Side-chain swaps in an antibody against a bacterial PqqD family protein

The target, a PqqD family protein from bacteria: MKFKSSFELRDVCGEHVLLATGIENINFSSLINLNETAADIYKNFVEKEFELSDVVDFVEKNYEGADHAKIVEDITALFEKFRESGVVES

The starting antibody Fv, with its heavy-chain and light-chain variable domains: VH: EVQLVQSGPEVKKPGASIKVSCRASGYTSTSIAITWVRQAPGQGLEWMGWINPNSGNTNSAQKFQGRVTMTTDTSTSTAYMEVRSLRSDDTAVYYCARYVLDEEKNELKLYWGQGTLVTVSS VL: DIVMTQSPLSLPVTLGQPASISCRSSRGFPYGDDYNVVNWFQQRPGQSPRRLIHNTKYRDSGVPDRFSGSGSRTDFTLKISRVEAEDVGVYYCMQDEFGVFTFGQGTKVEIK

Here is the predicted structure of the unmutated complex.
Amino acid sequence: MKFKSSFELRDVCGEHVLLATGIENINFSSLINLNETAADIYKNFVEKEFELSDVVDFVEKNYEGADHAKIVEDITALFEKFRESGVVES
Amino acid sequence: EVQLVQSGPEVKKPGASIKVSCRASGYTSTSIAITWVRQAPGQGLEWMGWINPNSGNTNSAQKFQGRVTMTTDTSTSTAYMEVRSLRSDDTAVYYCARYVLDEEKNELKLYWGQGTLVTVSS
Amino acid sequence: DIVMTQSPLSLPVTLGQPASISCRSSRGFPYGDDYNVVNWFQQRPGQSPRRLIHNTKYRDSGVPDRFSGSGSRTDFTLKISRVEAEDVGVYYCMQDEFGVFTFGQGTKVEIK
Repeated sequence: MKFKSSFELRDVCGEHVLLATGIENINFSSLINLNETAADIYKNFVEKEFELSDVVDFVEKNYEGADHAKIVEDITALFEKFRESGVVES
Repeated sequence: EVQLVQSGPEVKKPGASIKVSCRASGYTSTSIAITWVRQAPGQGLEWMGWINPNSGNTNSAQKFQGRVTMTTDTSTSTAYMEVRSLRSDDTAVYYCARYVLDEEKNELKLYWGQGTLVTVSS
Repeated sequence: DIVMTQSPLSLPVTLGQPASISCRSSRGFPYGDDYNVVNWFQQRPGQSPRRLIHNTKYRDSGVPDRFSGSGSRTDFTLKISRVEAEDVGVYYCMQDEFGVFTFGQGTKVEIK
């Protein structure tokens, strides 16, 4: 899977804001607030082709305190939201 | 100076519809959605939905699907929200809200309209 | 899906004293070990809501520094270090998830 190029992530006074920049942003409001972890995922995987397992591996390597099953559940839910919002190609 | 100015209060009978307007002024050009939130008397804030002014796409809370229509008119910088088949429990103050990115100050601000009281009574 | 639960729902305070409002999310943040991003709003009597705090701890421009936010995972707090008469109103926590606003029930702050 791959993030669409019609979005731009901006850091605005402590907010991580994903802005729709193209005409193809028809499926969502043109502004998405991301938390710190979701913003880090976007930054690391933007312009790459990846699988959900690559995201799980990234989170496990760079974040502490949650077990594998919880991370898989959380990342799955995040990418369902991204897909529904038209942020991810599929 | 961004302002969101809403239409005035209205009294409606059950079964009627209401269309609330929200006009933006001082707005810089972005494709950020207009969000609608309501507040029943003495109650909390309840999200109703949003509309993207460029695409016309909407998303609404499940309880309002089928009854709420959101539209925009770009020539007047005005968003509209219509609730059909009004019930007494639709009595509320209806707000529009919008994020505005101030590029000069690099700030994201959330602006609210003044609210529109809609009273549904027989 | 997410329910934001505030406590207390009513908070009588003495002028010049601190006040603290809690907000709990029904779900741990689904995006890793860090936490939900919570906003705080003030609604003075007869007025529209106004955002005070975004992203858990950052004050919006023009918000007095007596307001502060903190928290992690499911538990969040708004503090007013010294309550002033103008702080009377209802305070809401809120999470913005992909354009969907989920509000807490509100906490009514009033001077006793």

The site spans the target's strands and turn from Arg10 to Leu19, a loop from Glu24 to Asn35, and helices bearing Thr37, Asp74, Leu78 and Lys81. Every structure and binding effect here is predicted, and none is measured. Residues are numbered sequentially along each chain, without an antibody numbering scheme. Each mutant is built on and compared with the reference, the best design so far.

1. What does heavy-chain N106Q do in CDR-H3? Predicted affinity is lower. Asn106 rests against the target's Val12, whereas the mutant cannot be placed reliably. Glutamine keeps the amide and adds a methylene, so this spot may be particular about length or shape.

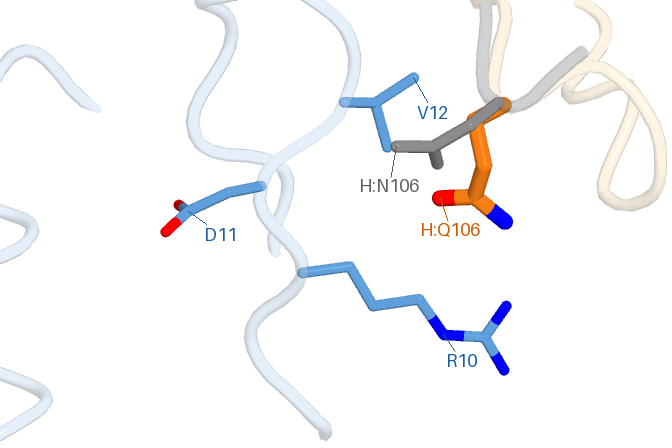
Heavy-chain N106Q is shown by the target's Arg10, Asp11 and Val12, with the old side chain gray, the new one orange and target residues blue. Dashes in these pictures mark polar contacts in a single prediction; the text follows the consensus of the predictions, so the two can differ.

2. How does heavy-chain L108P, in the same loop, fare? Predicted affinity is much lower. Leu108 lies against the target's Glu15 and Leu31, and with proline the binding position becomes uncertain. Proline has less reach and constrains the backbone, either of which could spoil that fit.

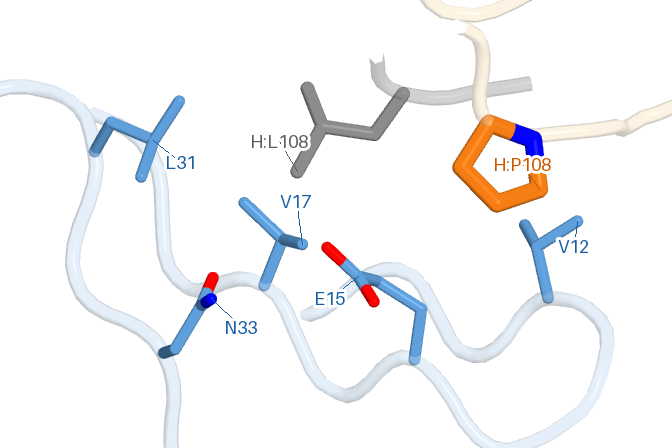
Heavy-chain L108P is shown with the target's Val12, Glu15 and Leu31.

3. What comes of pairing heavy-chain I32L in CDR-H1 with light-chain D96N in CDR-L3? The pair has lower predicted affinity. In the reference, Ile32 touches the target's Leu31 and makes a backbone hydrogen bond to Ser30, while Asp96 hydrogen-bonds to the target's Asn33. One swap moves a branch and the other removes a charge, but without a dependable model we cannot blame either alone.

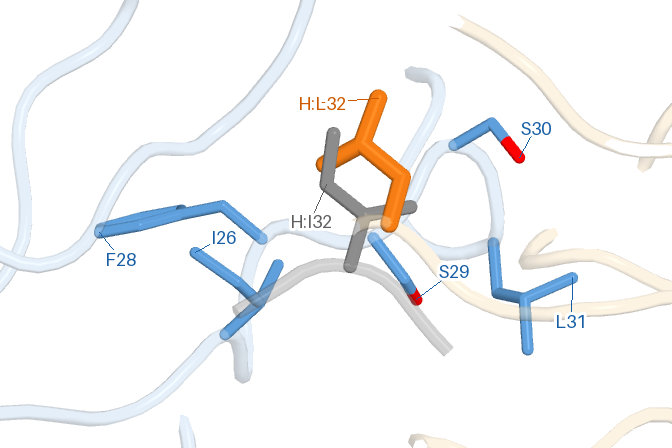
Heavy-chain I32L is shown near the target's Ser29, Ser30 and Leu31.

4. What about heavy-chain L108V? Predicted affinity is lower, and the complex is poorly defined. Valine is hydrophobic but shorter than leucine. Together with the proline result, this suggests that bridging the target's Glu15 and Leu31 takes leucine's reach.

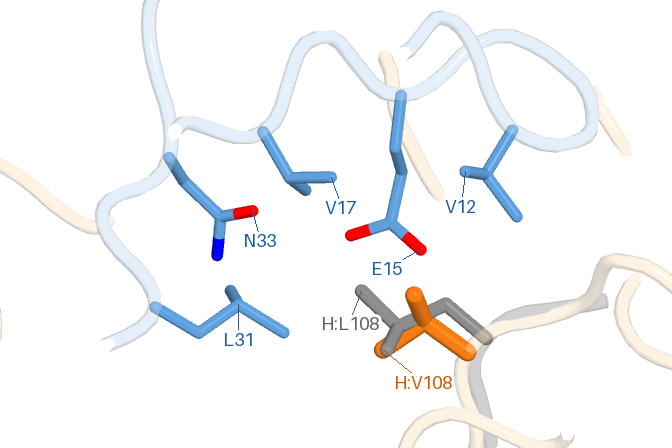
Heavy-chain L108V appears beside the target's Glu15, Val17 and Leu31.

5. Where do heavy-chain S31N and S55L, in CDR-H1 and CDR-H2, take us? Predicted affinity is about the same, so the reference stays. Asn31 keeps the hydrogen bond to the target's Ser30, which uses the antibody's backbone. Leu55 meets the target's Asn25 where serine met Ile26. Light-chain Tyr31 gains contact with the target's Asp74, but heavy-chain Asn52 loses its bond to the target's Phe28 backbone, so the changes may cancel.

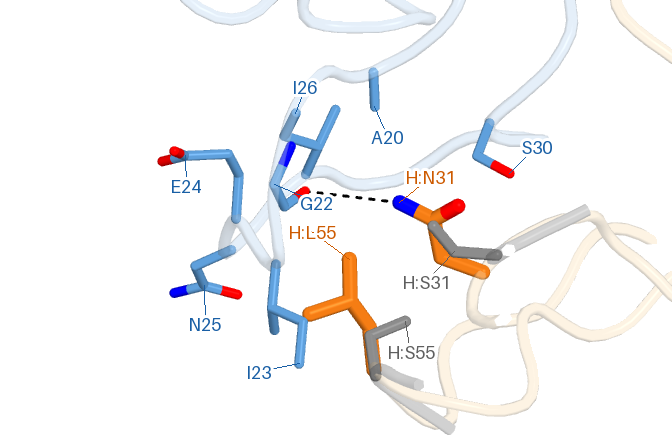
Heavy-chain S31N and S55L are shown with the target's Asn25, Ile26 and Ser30.

6. What happens with heavy-chain L101E in CDR-H3 plus light-chain D33H in CDR-L1? The mutant's predicted affinity is far lower, and no reliable arrangement emerges. Leu101 covers the target's Val12, while Asp33 only grazes the target's Tyr63 and Ala66. Putting a charge against valine is a plausible cost, though the swaps are not tested apart.

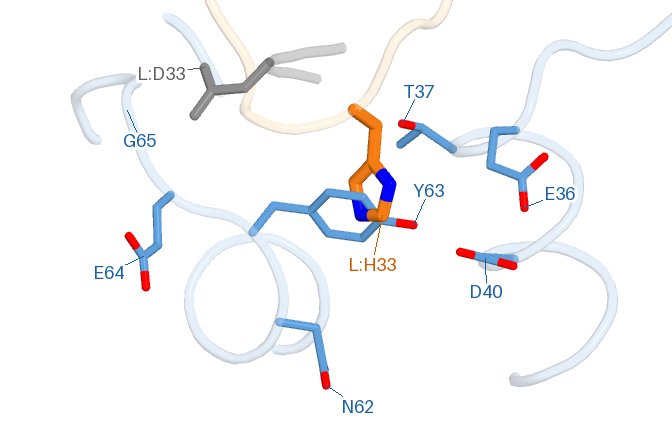
Light-chain D33H, laid onto the reference pose, is shown near the target's Glu36, Thr37 and Tyr63.

7. What does heavy-chain N57G do in CDR-H2? Predicted affinity is higher, and this mutant becomes the reference. Asn57 leans on the target's Ile26 and hydrogen-bonds to its backbone, whereas glycine hardly reaches it. The bonds from heavy-chain Ile32 to the target's Ser30 and from light-chain Asp96 to the target's Asn33 also disappear. These losses do not explain the gain; perhaps glycine lets the loop settle more comfortably.

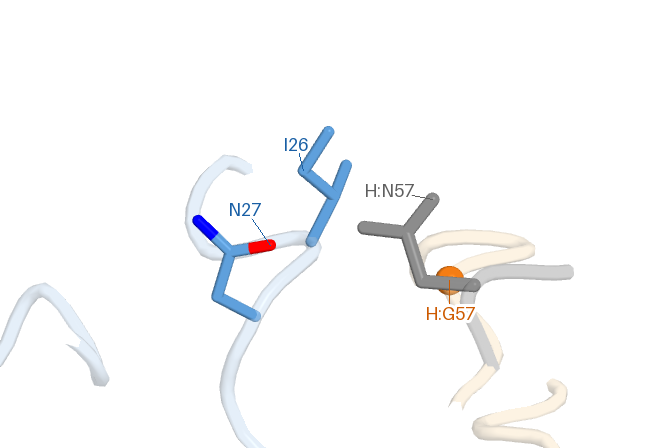
Heavy-chain N57G is shown beside the target's Ile26 and Asn27.

8. How do light-chain Y31R in CDR-L1 and D96E in CDR-L3 fare together? They give much lower predicted affinity. In the reference, Tyr31 lies against the target's Leu78 and Asp96 just brushes the target's Asn33. The mutant has no trustworthy placement. Arginine may suit a hydrophobic neighbor poorly, but the longer acid could also be responsible.

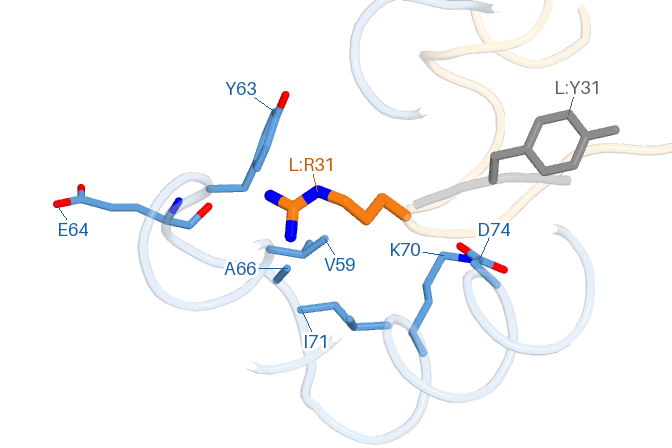
Light-chain Y31R, laid onto the reference pose, is shown near the target's Val59, Lys70, Ile71 and Asp74.

9. What follows from light-chain G32F in CDR-L1? Predicted affinity is essentially unchanged, and the swap is not kept. Glycine's backbone hydrogen bond to the target's Asp74 gives way to ring contacts with Thr37 and Val59. Heavy-chain Ala33 and Asn52 gain bonds to the target's Ser29 and Ser30 respectively, while light-chain Val37 leaves the target's Asn35. This looks like an even trade.

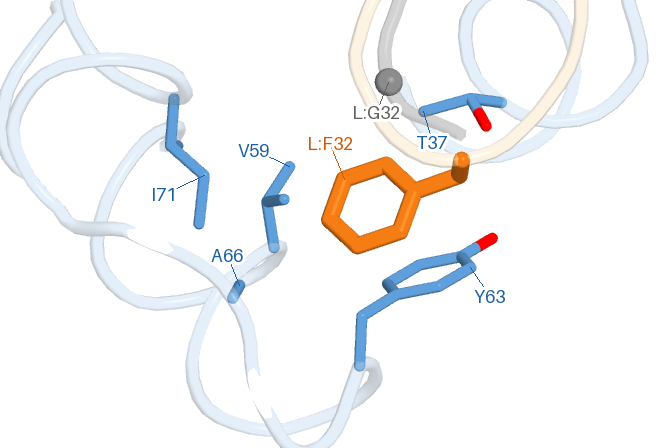
Light-chain G32F is shown near the target's Thr37 and Val59, with the old binder laid onto the new pose.

10. What if heavy-chain I32L is paired with light-chain F29I in CDR-L1? Predicted affinity is much higher, and both swaps enter the reference. Leu32 lies against the target's Ser30 as well as Leu31. Light-chain position 29 stays marginal, skimming the target's Asn35 instead of Asp74. Heavy-chain Asn52 and Asn54 gain hydrogen bonds to the target's Glu24, and light-chain Tyr31 gains contact with the target's Thr37.

Neither swap earns sole credit. I32L also appears in mutant 3, so its partner swap or the surrounding sequence probably matters.

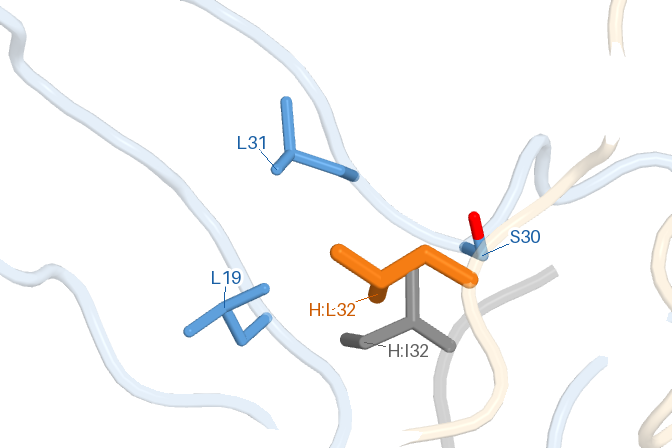
Heavy-chain I32L is shown with the target's Leu19, Ser30 and Leu31.

11. What do light-chain Y31M and V37N, both in CDR-L1, bring? Predicted affinity is lower. Methionine keeps tyrosine's contacts with the target's Thr37 and Val59 but misses Ile71. Valine sits against the target's Asn35, whereas asparagine only glances off Asn33. Light-chain Tyr35 also loses its backbone bond to the target's Asn35. Looser packing could account for the drop, through either swap.

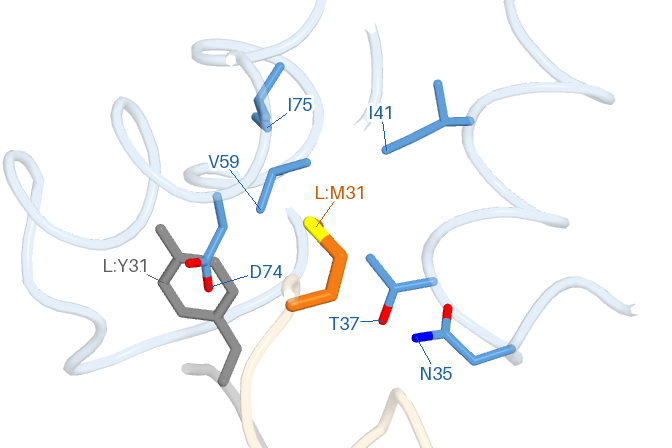
Light-chain Y31M is shown near the target's Thr37 and Val59, with the old binder laid onto the new pose.

12. How does light-chain N36Y, in the same loop, turn out? This mutant has higher predicted affinity and becomes the reference. Asparagine has no lasting contact, while tyrosine reaches the target's Leu78, a suitable hydrophobic partner for a ring. Light-chain Tyr35 gains the target's Ile41 and Asp74, and light-chain Asp34 replaces it in making a backbone bond to the target's Asn35. Although light-chain Tyr31 leaves the target's Thr37, the loop seems to fit the helices better overall.

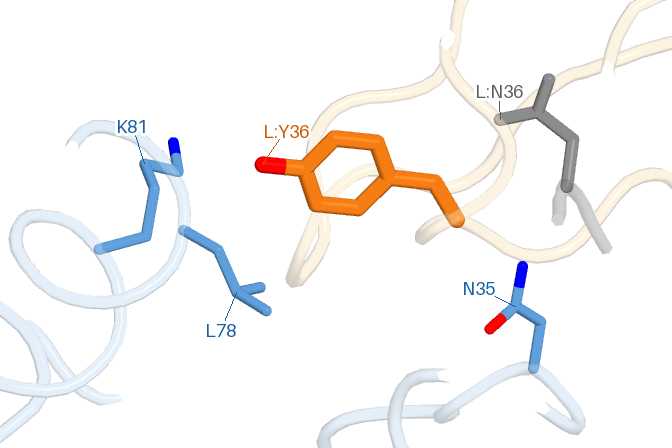
Light-chain N36Y is shown by the target's Asn35, Leu78 and Lys81, with the old binder laid onto the new pose.

13. What results from heavy-chain G57N with light-chain Y31F? Predicted affinity is far lower. The restored asparagine merely brushes the target's Ile26 and Asn27. Phe31 contacts the target's Thr37, Val59, Ile71 and Asp74 but lacks Tyr31's backbone bond to Lys70. Heavy-chain Trp50 loses the target's Asn27, and heavy-chain Asn52 loses the target's Glu24 and Ser30. Disturbance of CDR-H2 would fit mutant 7, though Y31F may contribute.

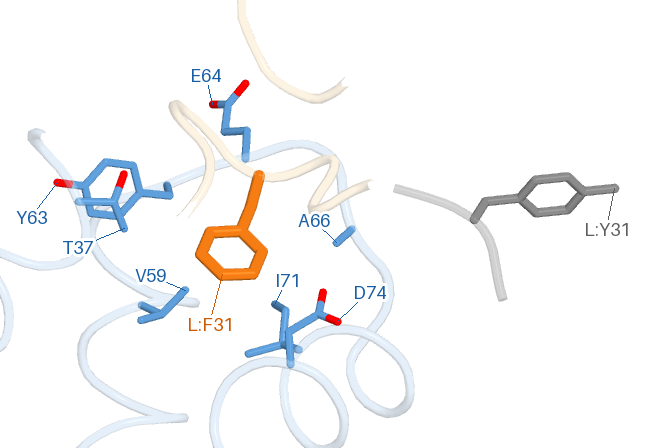
Light-chain Y31F is shown near the target's Thr37, Val59, Ile71 and Asp74, with the old binder laid onto the new pose.

14. What about light-chain Y31I with light-chain N55G in CDR-L2? For this pair, predicted affinity is lower. Isoleucine trades the backbone bond to the target's Lys70 for contacts with Thr37, Val59, Tyr63 and Ala66. Glycine cannot keep Asn55's hydrogen bond to the target's Gly14 backbone and scarcely reaches Glu15. Heavy-chain Leu108 loses the target's Glu15, and light-chain Tyr35 loses the target's Thr37 and Ile41. The new packing apparently fails to repay these shared losses.

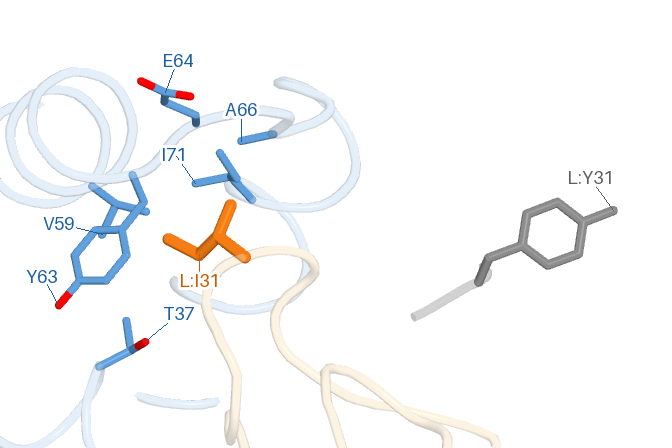
Light-chain Y31I is shown near the target's Thr37, Val59, Tyr63 and Ala66, with the old binder laid onto the new pose.

15. What does light-chain Y35F do in CDR-L1? Predicted affinity holds about level, and the reference keeps tyrosine. Both rings nestle against the target's Thr37, Asp74, Ile75 and Leu78, with phenylalanine touching Ala38 in place of Ile41. The hydroxyl therefore seems dispensable.

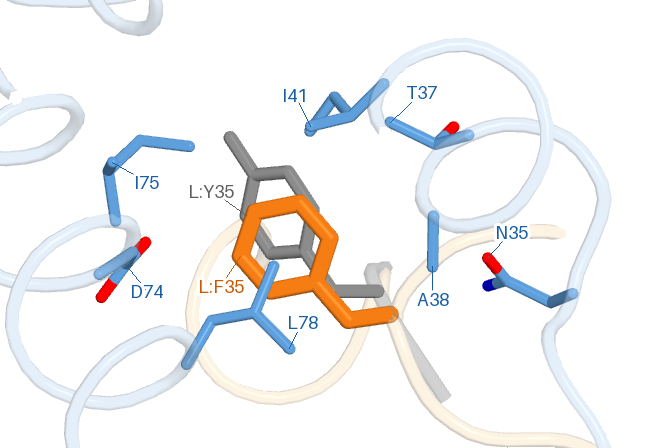
Light-chain Y35F is shown among the target's Thr37, Ala38, Ile41, Asp74, Ile75 and Leu78.

16. How does light-chain V100Q in CDR-L3 compare? Predicted affinity is much the same, and valine stays. Neither side chain touches the target consistently, which probably explains the tolerance. Heavy-chain Asn54 loses its packing against the target's Glu24 at no evident cost.

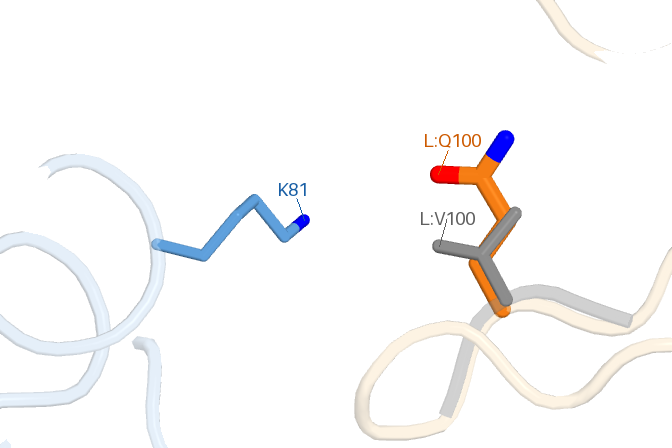
Light-chain V100Q is shown with the target's Lys81.

17. What happens with heavy-chain N106L in CDR-H3? Predicted affinity is much lower. Asparagine fits against the target's Val12, while leucine only skims Val12 and Cys13. Heavy-chain Asn54 also loses packing against the target's Glu24, and light-chain Tyr35 against the target's Ile41. Since glutamine fares poorly too, asparagine's particular size and polarity may be what shapes this loop.

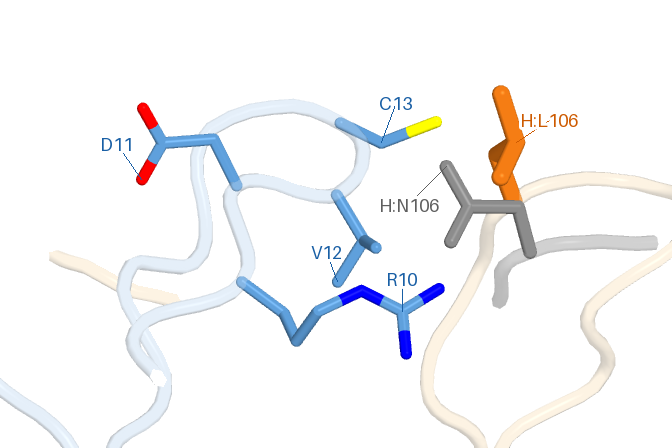
Heavy-chain N106L is shown beside the target's Val12 and Cys13.

The best design overall is mutant 12, carrying heavy-chain I32L and N57G and light-chain F29I and N36Y. Its predicted affinity is much higher than that of the starting antibody, and its interface is modelled with confidence.

Its sequence: VH: EVQLVQSGPEVKKPGASIKVSCRASGYTSTSLAITWVRQAPGQGLEWMGWINPNSGGTNSAQKFQGRVTMTTDTSTSTAYMEVRSLRSDDTAVYYCARYVLDEEKNELKLYWGQGTLVTVSS VL: DIVMTQSPLSLPVTLGQPASISCRSSRGIPYGDDYYVVNWFQQRPGQSPRRLIHNTKYRDSGVPDRFSGSGSRTDFTLKISRVEAEDVGVYYCMQDEFGVFTFGQGTKVEIK

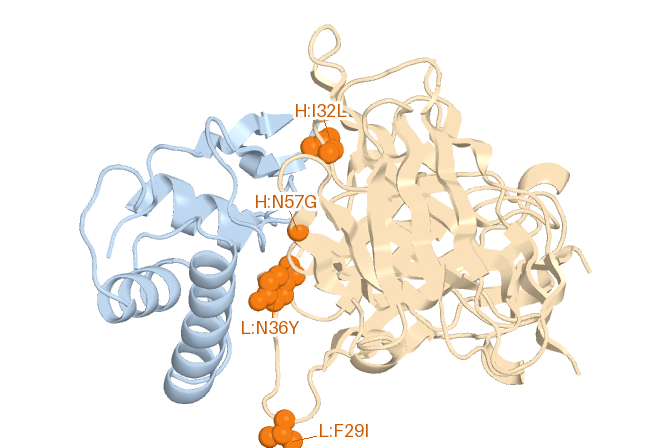
The whole final complex is shown with the target pale blue, the binder pale orange and side chains that differ from the start as orange spheres.

So what does this target want? At its Val12, Glu15 and Leu31, the predictions favor a close fit from heavy-chain Asn106 and Leu108, with heavy-chain Leu32, Tyr99 and Leu101 adding hydrophobic cover. Charges find partners nearby: heavy-chain Glu103 pairs with the target's Arg10, and light-chain Arg51 with the target's Glu15. Light-chain His54 and Asn55 hydrogen-bond to the backbone of the target's turn.

Along the target's long loop, the models favor amides at heavy-chain 52 and 54 for the target's Glu24, the broad ring of heavy-chain Trp50, and glycine over asparagine at heavy-chain 57. On the helices they favor aromatic rings: tyrosine or phenylalanine at light-chain 35 and tyrosine at light-chain 36, joined around the target's Leu78 by light-chain Phe98. Light-chain Glu97 adds a salt bridge to the target's Lys81.

The predictions argue against shortening heavy-chain Leu108 or replacing heavy-chain Asn106 with glutamine or leucine. They also counsel caution in charging heavy-chain Leu101 or changing light-chain Tyr31, Val37, Asn55 or Asp96, though that evidence comes only from paired swaps.